# Nanobody substitutions against a Caldithrix DUF1893 protein

The target was the DUF1893 domain-containing protein from Caldithrix.

Target sequence: MTHSLEVYYQNQLIFFSDRNWIYPLFELEKFLQTTGHPVQELLVQDKIVGKAAALLLVYFGISRIRAQLISRLGMEILTHFKVNYEYQQTVDRIYCQTEELLQQEMDPSNAYRLLSERIESIKHNRKTNQL

Starting nanobody, numbered sequentially along the chain: QVQLAETGGGLVQPGGARTLSCAASESVTSFDVMGWYRQAPGKPRELVAEIFSSGFENYGDSLKGRFTISRDNAANTVNLQMNNLAPEDTALYYCNAELDDGEDIYEYWGQGTQVTVSS

Every structure and outcome here reflects a computer's prediction of the interface, and none was measured in a laboratory.

## CDR2 and the far end of CDR3

Round 1 put lysine in place of the binder's Phe52, a CDR2 residue that lay against target Glu27 and Lys30. The variant was predicted to bind far worse than the starting design and had no reliable pose. Lysine could in principle pair with Glu27, but it probably offered a poor replacement for the flat ring and brought positive charge close to Lys30.

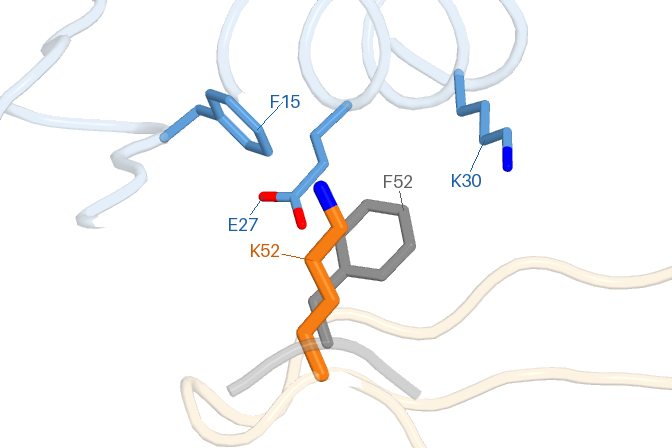
Lysine (orange) in place of Phe52 (gray), overlaid on the earlier pose, with target Phe15, Glu27 and Lys30 (blue). Each close-up shows one of several predicted models, with close polar atoms joined by dashes; the text goes by what most predictions agree on, which may be fewer bonds.

Round 2 tried tryptophan in place of Tyr108, which rested on target Asn129 from the end of CDR3. This was predicted to weaken binding, and the placement of the nanobody became uncertain. The larger ring may have fitted poorly there.

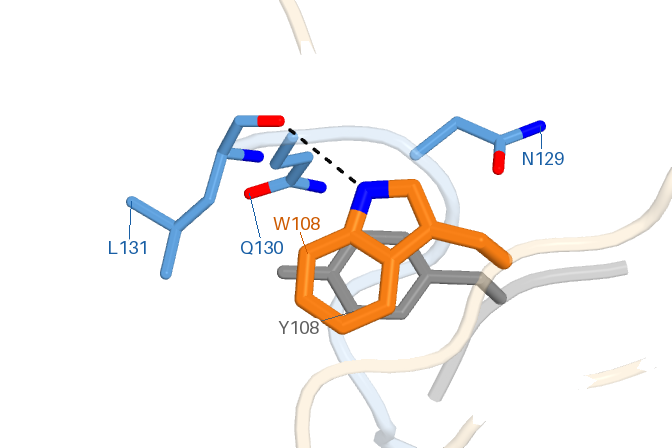
Tryptophan in place of Tyr108, with target Asn129, Gln130 and Leu131.

In round 3, leucine took the place of Ile105, a CDR3 residue touching target Tyr23. The variant was a better predicted binder and became the running best. Leu105 nestled against target Ile122, Lys123 and Arg126 and made a backbone-to-backbone hydrogen bond with Lys127. The binder's Asp104 also gained contact with target Lys127, and its Glu107 formed a salt bridge with target Arg126. Leucine branches farther from the backbone than isoleucine, which may have helped the loop settle along this helix.

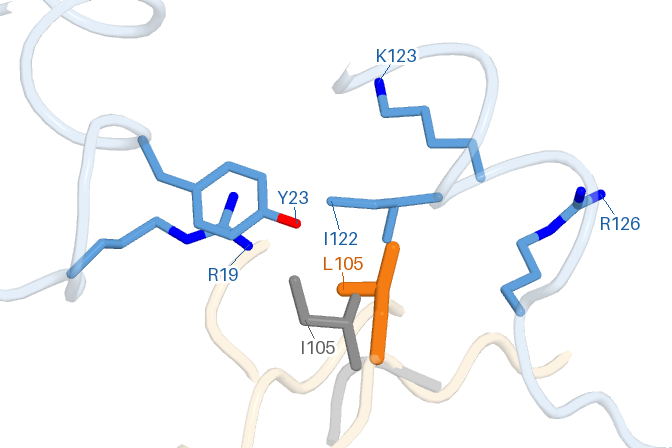
Leucine in place of Ile105, with target Arg19, Tyr23, Ile122, Lys123 and Arg126.

## CDR1 and CDR2

Round 4, built on the Leu105 design, placed serine at CDR1 position 32, where aspartate had leaned on target Arg19. It was predicted to be strongly deleterious, leaving no dependable model of the complex. The shorter, neutral serine presumably could not complement the arginine's charge.

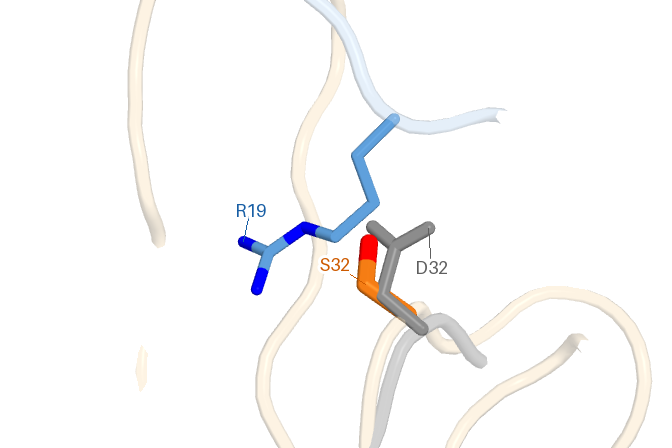
Serine in place of Asp32, with target Arg19.

Round 5 introduced serine in place of Phe56, whose ring sat against target Phe15, Lys30 and Phe31 from CDR2. Binding was predicted to weaken sharply, and no trustworthy pose emerged. A small polar side chain would probably leave the two target rings and the lysine's hydrocarbon stem uncovered.

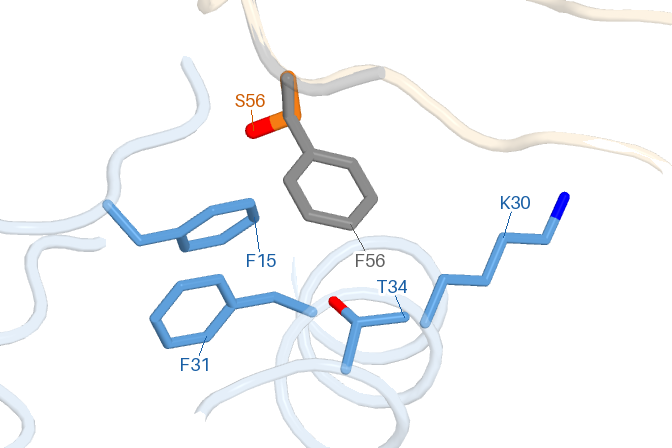
Serine in place of Phe56, overlaid on the earlier pose, with target Phe15, Lys30, Phe31 and Thr34.

Alanine replaced Val33 in round 6. This CDR1 valine only grazed target Arg19 and Glu27, yet the variant was a much poorer predicted binder, with an uncertain pose. Such light contacts did not explain the loss, though valine may have supported the loop's shape.

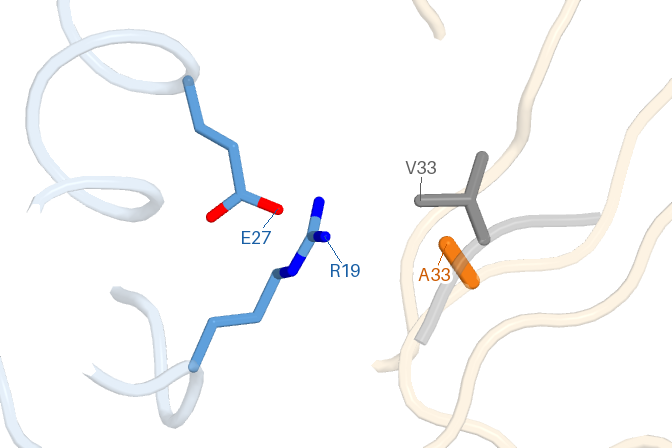
Alanine in place of Val33, with target Arg19 and Glu27.

Round 7 tested leucine in place of Glu57, a CDR2 residue with no consistent target contact. The result was predicted to bind far worse than the running best and could not be placed reliably. The contacts offered no explanation.

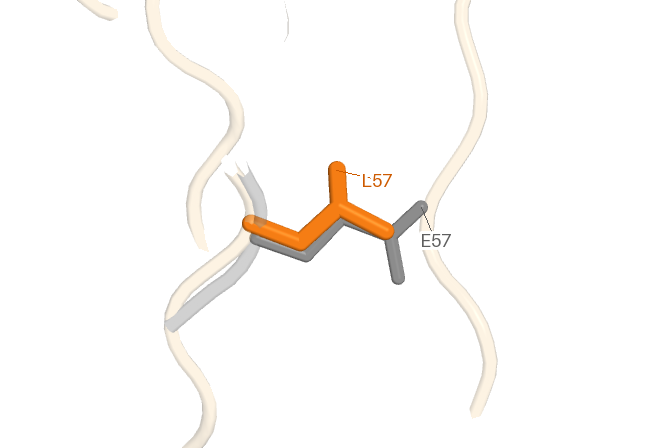
Leucine in place of Glu57, overlaid on the earlier pose, with no target residue near enough to draw.

Round 8 put tyrosine in place of Phe52, which in the running best lay against target Glu27. The substitution was predicted to weaken binding greatly, and the binding mode was unresolved. Tyrosine kept the ring and added only a hydroxyl, so an aromatic side chain alone seemed insufficient. As with lysine, a polar tip may have been unwelcome.

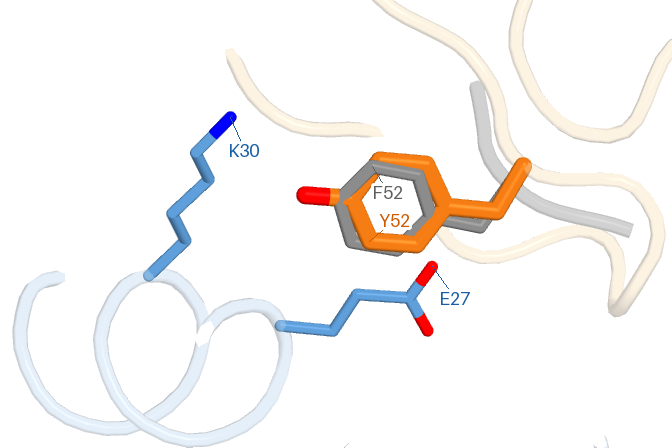
Tyrosine in place of Phe52, with target Glu27 and Lys30.

## The flanks of CDR3 and CDR2

In round 9, tryptophan stood in place of Asp104, the CDR3 residue that touched target Lys127 and formed a salt bridge with it. This was predicted to be highly deleterious, and no credible pose remained. Losing the charge pair, adding bulk to the loop, or both could have been responsible.

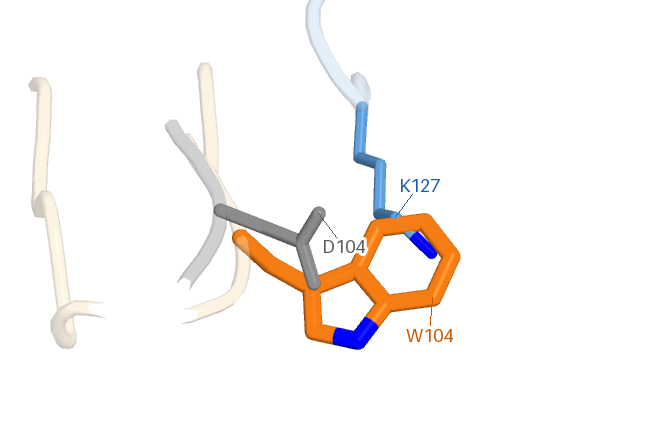
Tryptophan in place of Asp104, overlaid on the earlier pose, with target Lys127.

Round 10 brought glutamine in place of Asn58, which brushed target Lys30 from CDR2. The variant was predicted to bind much worse, with no settled position on the target. Glutamine carries the same amide on a longer chain, and the faint original contact did not account for so large an effect.

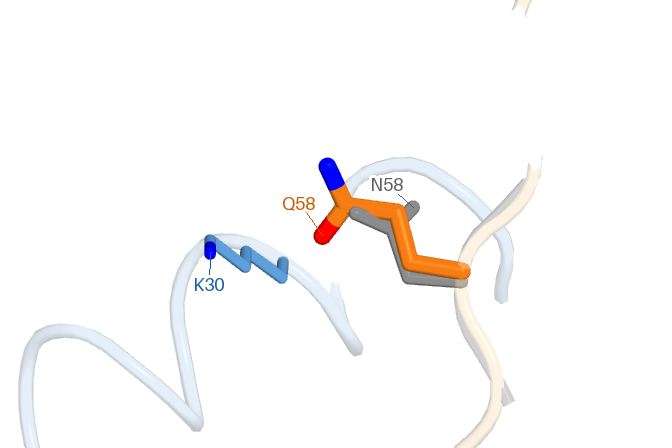
Glutamine in place of Asn58, overlaid on the earlier pose, with target Lys30.

Round 11 repeated tryptophan in place of Tyr108, now alongside Leu105, with the tyrosine still resting on target Asn129. It gave a far poorer predicted binder and another unreliable pose. The new neighbor in CDR3 had apparently not made the larger ring acceptable.

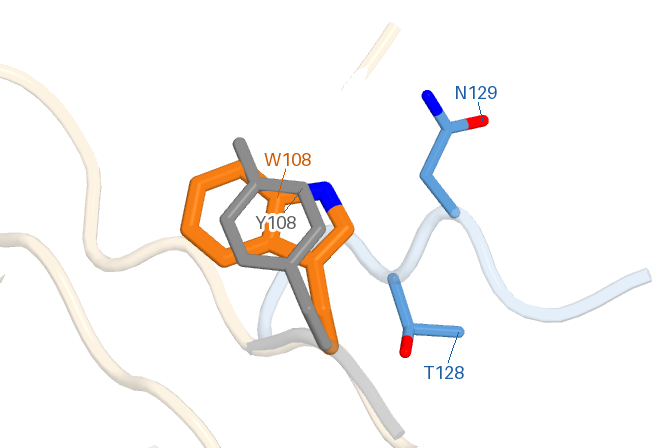
Tryptophan in place of Tyr108 in the Leu105 design, with target Thr128 and Asn129.

Round 12 placed aspartate at CDR2 position 54, where serine had touched target Phe16. Binding was predicted to weaken substantially, and the complex could not be modelled with confidence. A carboxylate is costly to strip of water, and a nonpolar neighbor would probably offer little in return.

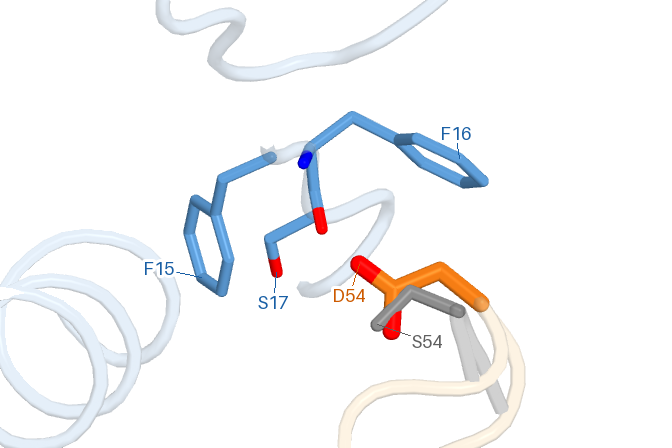
Aspartate in place of Ser54, overlaid on the earlier pose, with target Phe15, Phe16 and Ser17.

Serine in place of Phe52 followed in round 13, removing the ring that met target Glu27. The variant was predicted to bind far worse and lacked a dependable pose. Like lysine and tyrosine, serine was more polar than the original, and it probably left a gap as well.

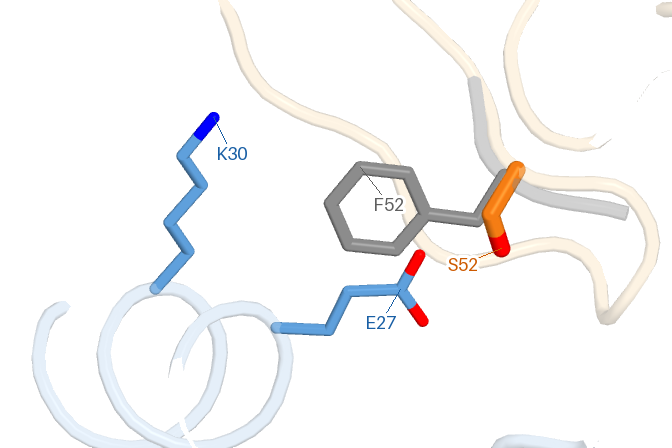
Serine in place of Phe52, overlaid on the earlier pose, with target Glu27 and Lys30.

Round 14 tried tyrosine in place of Phe56, the ring against target Phe15, Lys30 and Phe31. It was predicted to be strongly deleterious, with the pose left in doubt. Taken with the serine result, this suggested a patch that needed a large side chain and tolerated a hydroxyl poorly.

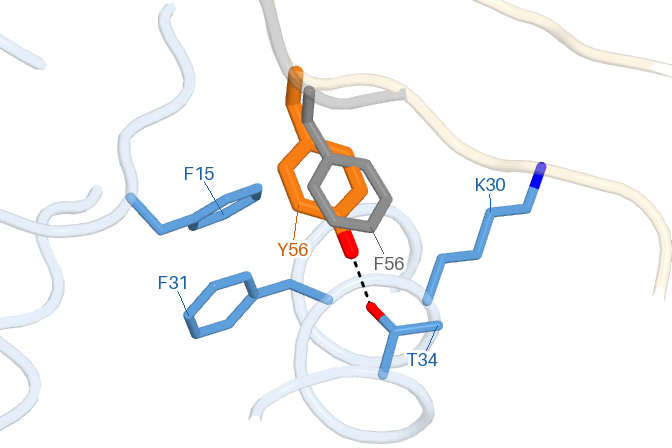
Tyrosine in place of Phe56, with target Phe15, Lys30, Phe31 and Thr34.

In round 15, glycine replaced Tyr108, the binder's contact with target Asn129. The design was a much poorer predicted binder and had no convincing pose. Since both enlarging and removing the side chain had fared badly, tyrosine may have been the size that suited this contact or the base of the loop.

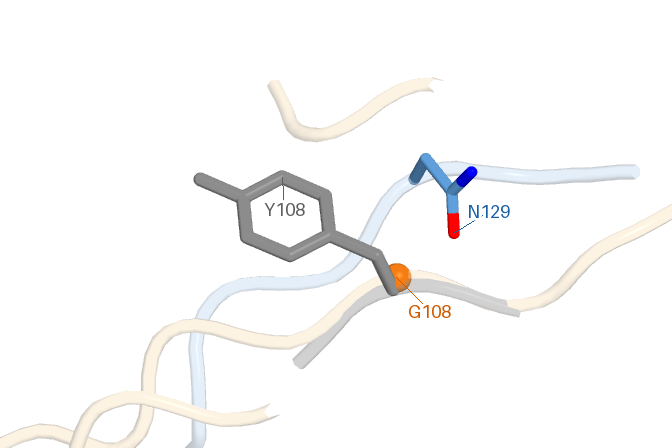
Glycine in place of Tyr108, overlaid on the earlier pose, with target Asn129.

## Around target Arg19 and Glu27

Round 16 put arginine in place of Leu99, a CDR3 residue that had no persistent contact with the target. This was predicted to strengthen binding greatly, and the design carrying both Arg99 and Leu105 became the running best.

Arg99 itself only skimmed target Arg19, but the binder's Asp32 and Asp100 gained salt bridges to that residue, and its Phe52 regained contact with target Lys30. Meanwhile, the binder's Asp104 no longer lay against target Lys127, and its Leu105 lost both target Ile122 and the backbone bond to Lys127. The benefit was probably indirect, with arginine perhaps reshaping the acidic loop so that its neighbors met the target more favorably.

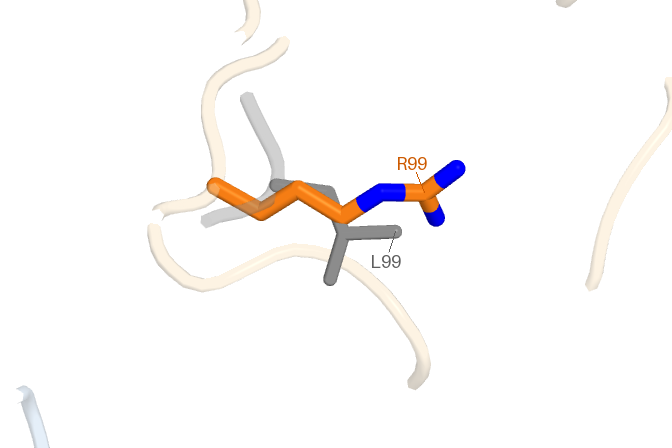
Arginine in place of Leu99, with no target residue near enough to draw.

Round 17 tested glutamine in place of Phe52, which now touched target Phe15, Glu27 and Lys30. The variant was predicted to bind far worse than the running best. Gln52 kept only the Glu27 contact, and the nanobody shifted. In CDR3, Asp100 lost its hydrogen bond to the backbone of target Asn20, while Glu103 lost its packing against target Trp21 and its backbone hydrogen bond to target Tyr23. The nonpolar ring therefore seemed to help position the whole binder, consistent with the other substitutions at this site.

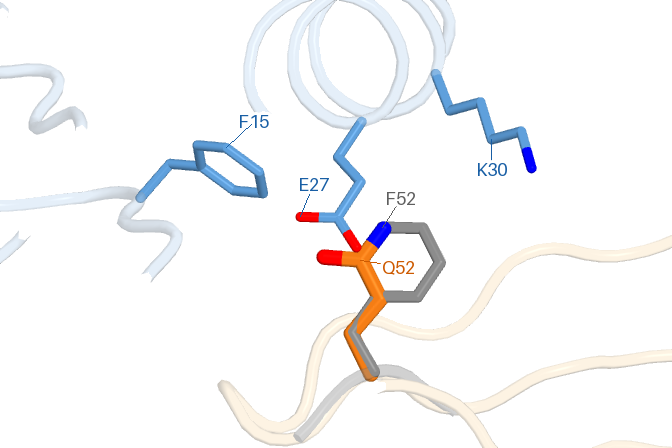
Glutamine in place of Phe52, with target Phe15, Glu27 and Lys30.

## The complete interface

The overall best design came from round 16, with leucine in place of Ile105 and arginine in place of Leu99. It was predicted to bind far better than the starting nanobody, and its interface was modelled with confidence.

Final sequence: QVQLAETGGGLVQPGGARTLSCAASESVTSFDVMGWYRQAPGKPRELVAEIFSSGFENYGDSLKGRFTISRDNAANTVNLQMNNLAPEDTALYYCNAERDDGEDLYEYWGQGTQVTVSS

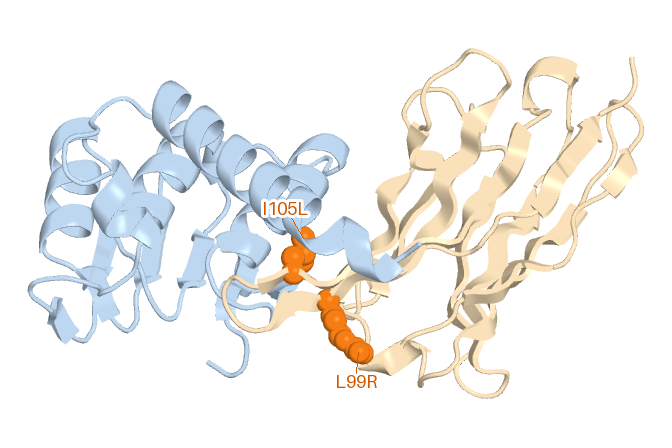
The final complex, with the target pale blue, the binder pale orange and the side chains that differ from the start as orange spheres.

The predictions favored phenylalanine at binder positions 52 and 56, together covering target Phe15, Glu27, Lys30 and Phe31, with a small, neutral Ser54 beside target Phe16. They also favored an acidic cluster of binder Asp32, Glu98 and Asp100 around target Arg19, although only Asp32 was tested by substitution. Binder Glu50 paired with target Lys30, and binder Glu103 met target Trp21, Tyr23 and Arg118, but neither was varied.

In CDR3, the predictions preferred leucine at 105, which finally lay against target Tyr23 and Lys123 with a backbone hydrogen bond to Arg126, and arginine at 99, apparently in a supporting role. They argued against polar replacements for either phenylalanine, even tyrosine, and against losing the charge at 32 or adding one at 54. The substitutions tried at binder Val33, Glu57, Asn58, Asp104 and Tyr108 were also predicted to be deleterious, so a position with little or no contact could not be assumed free to change.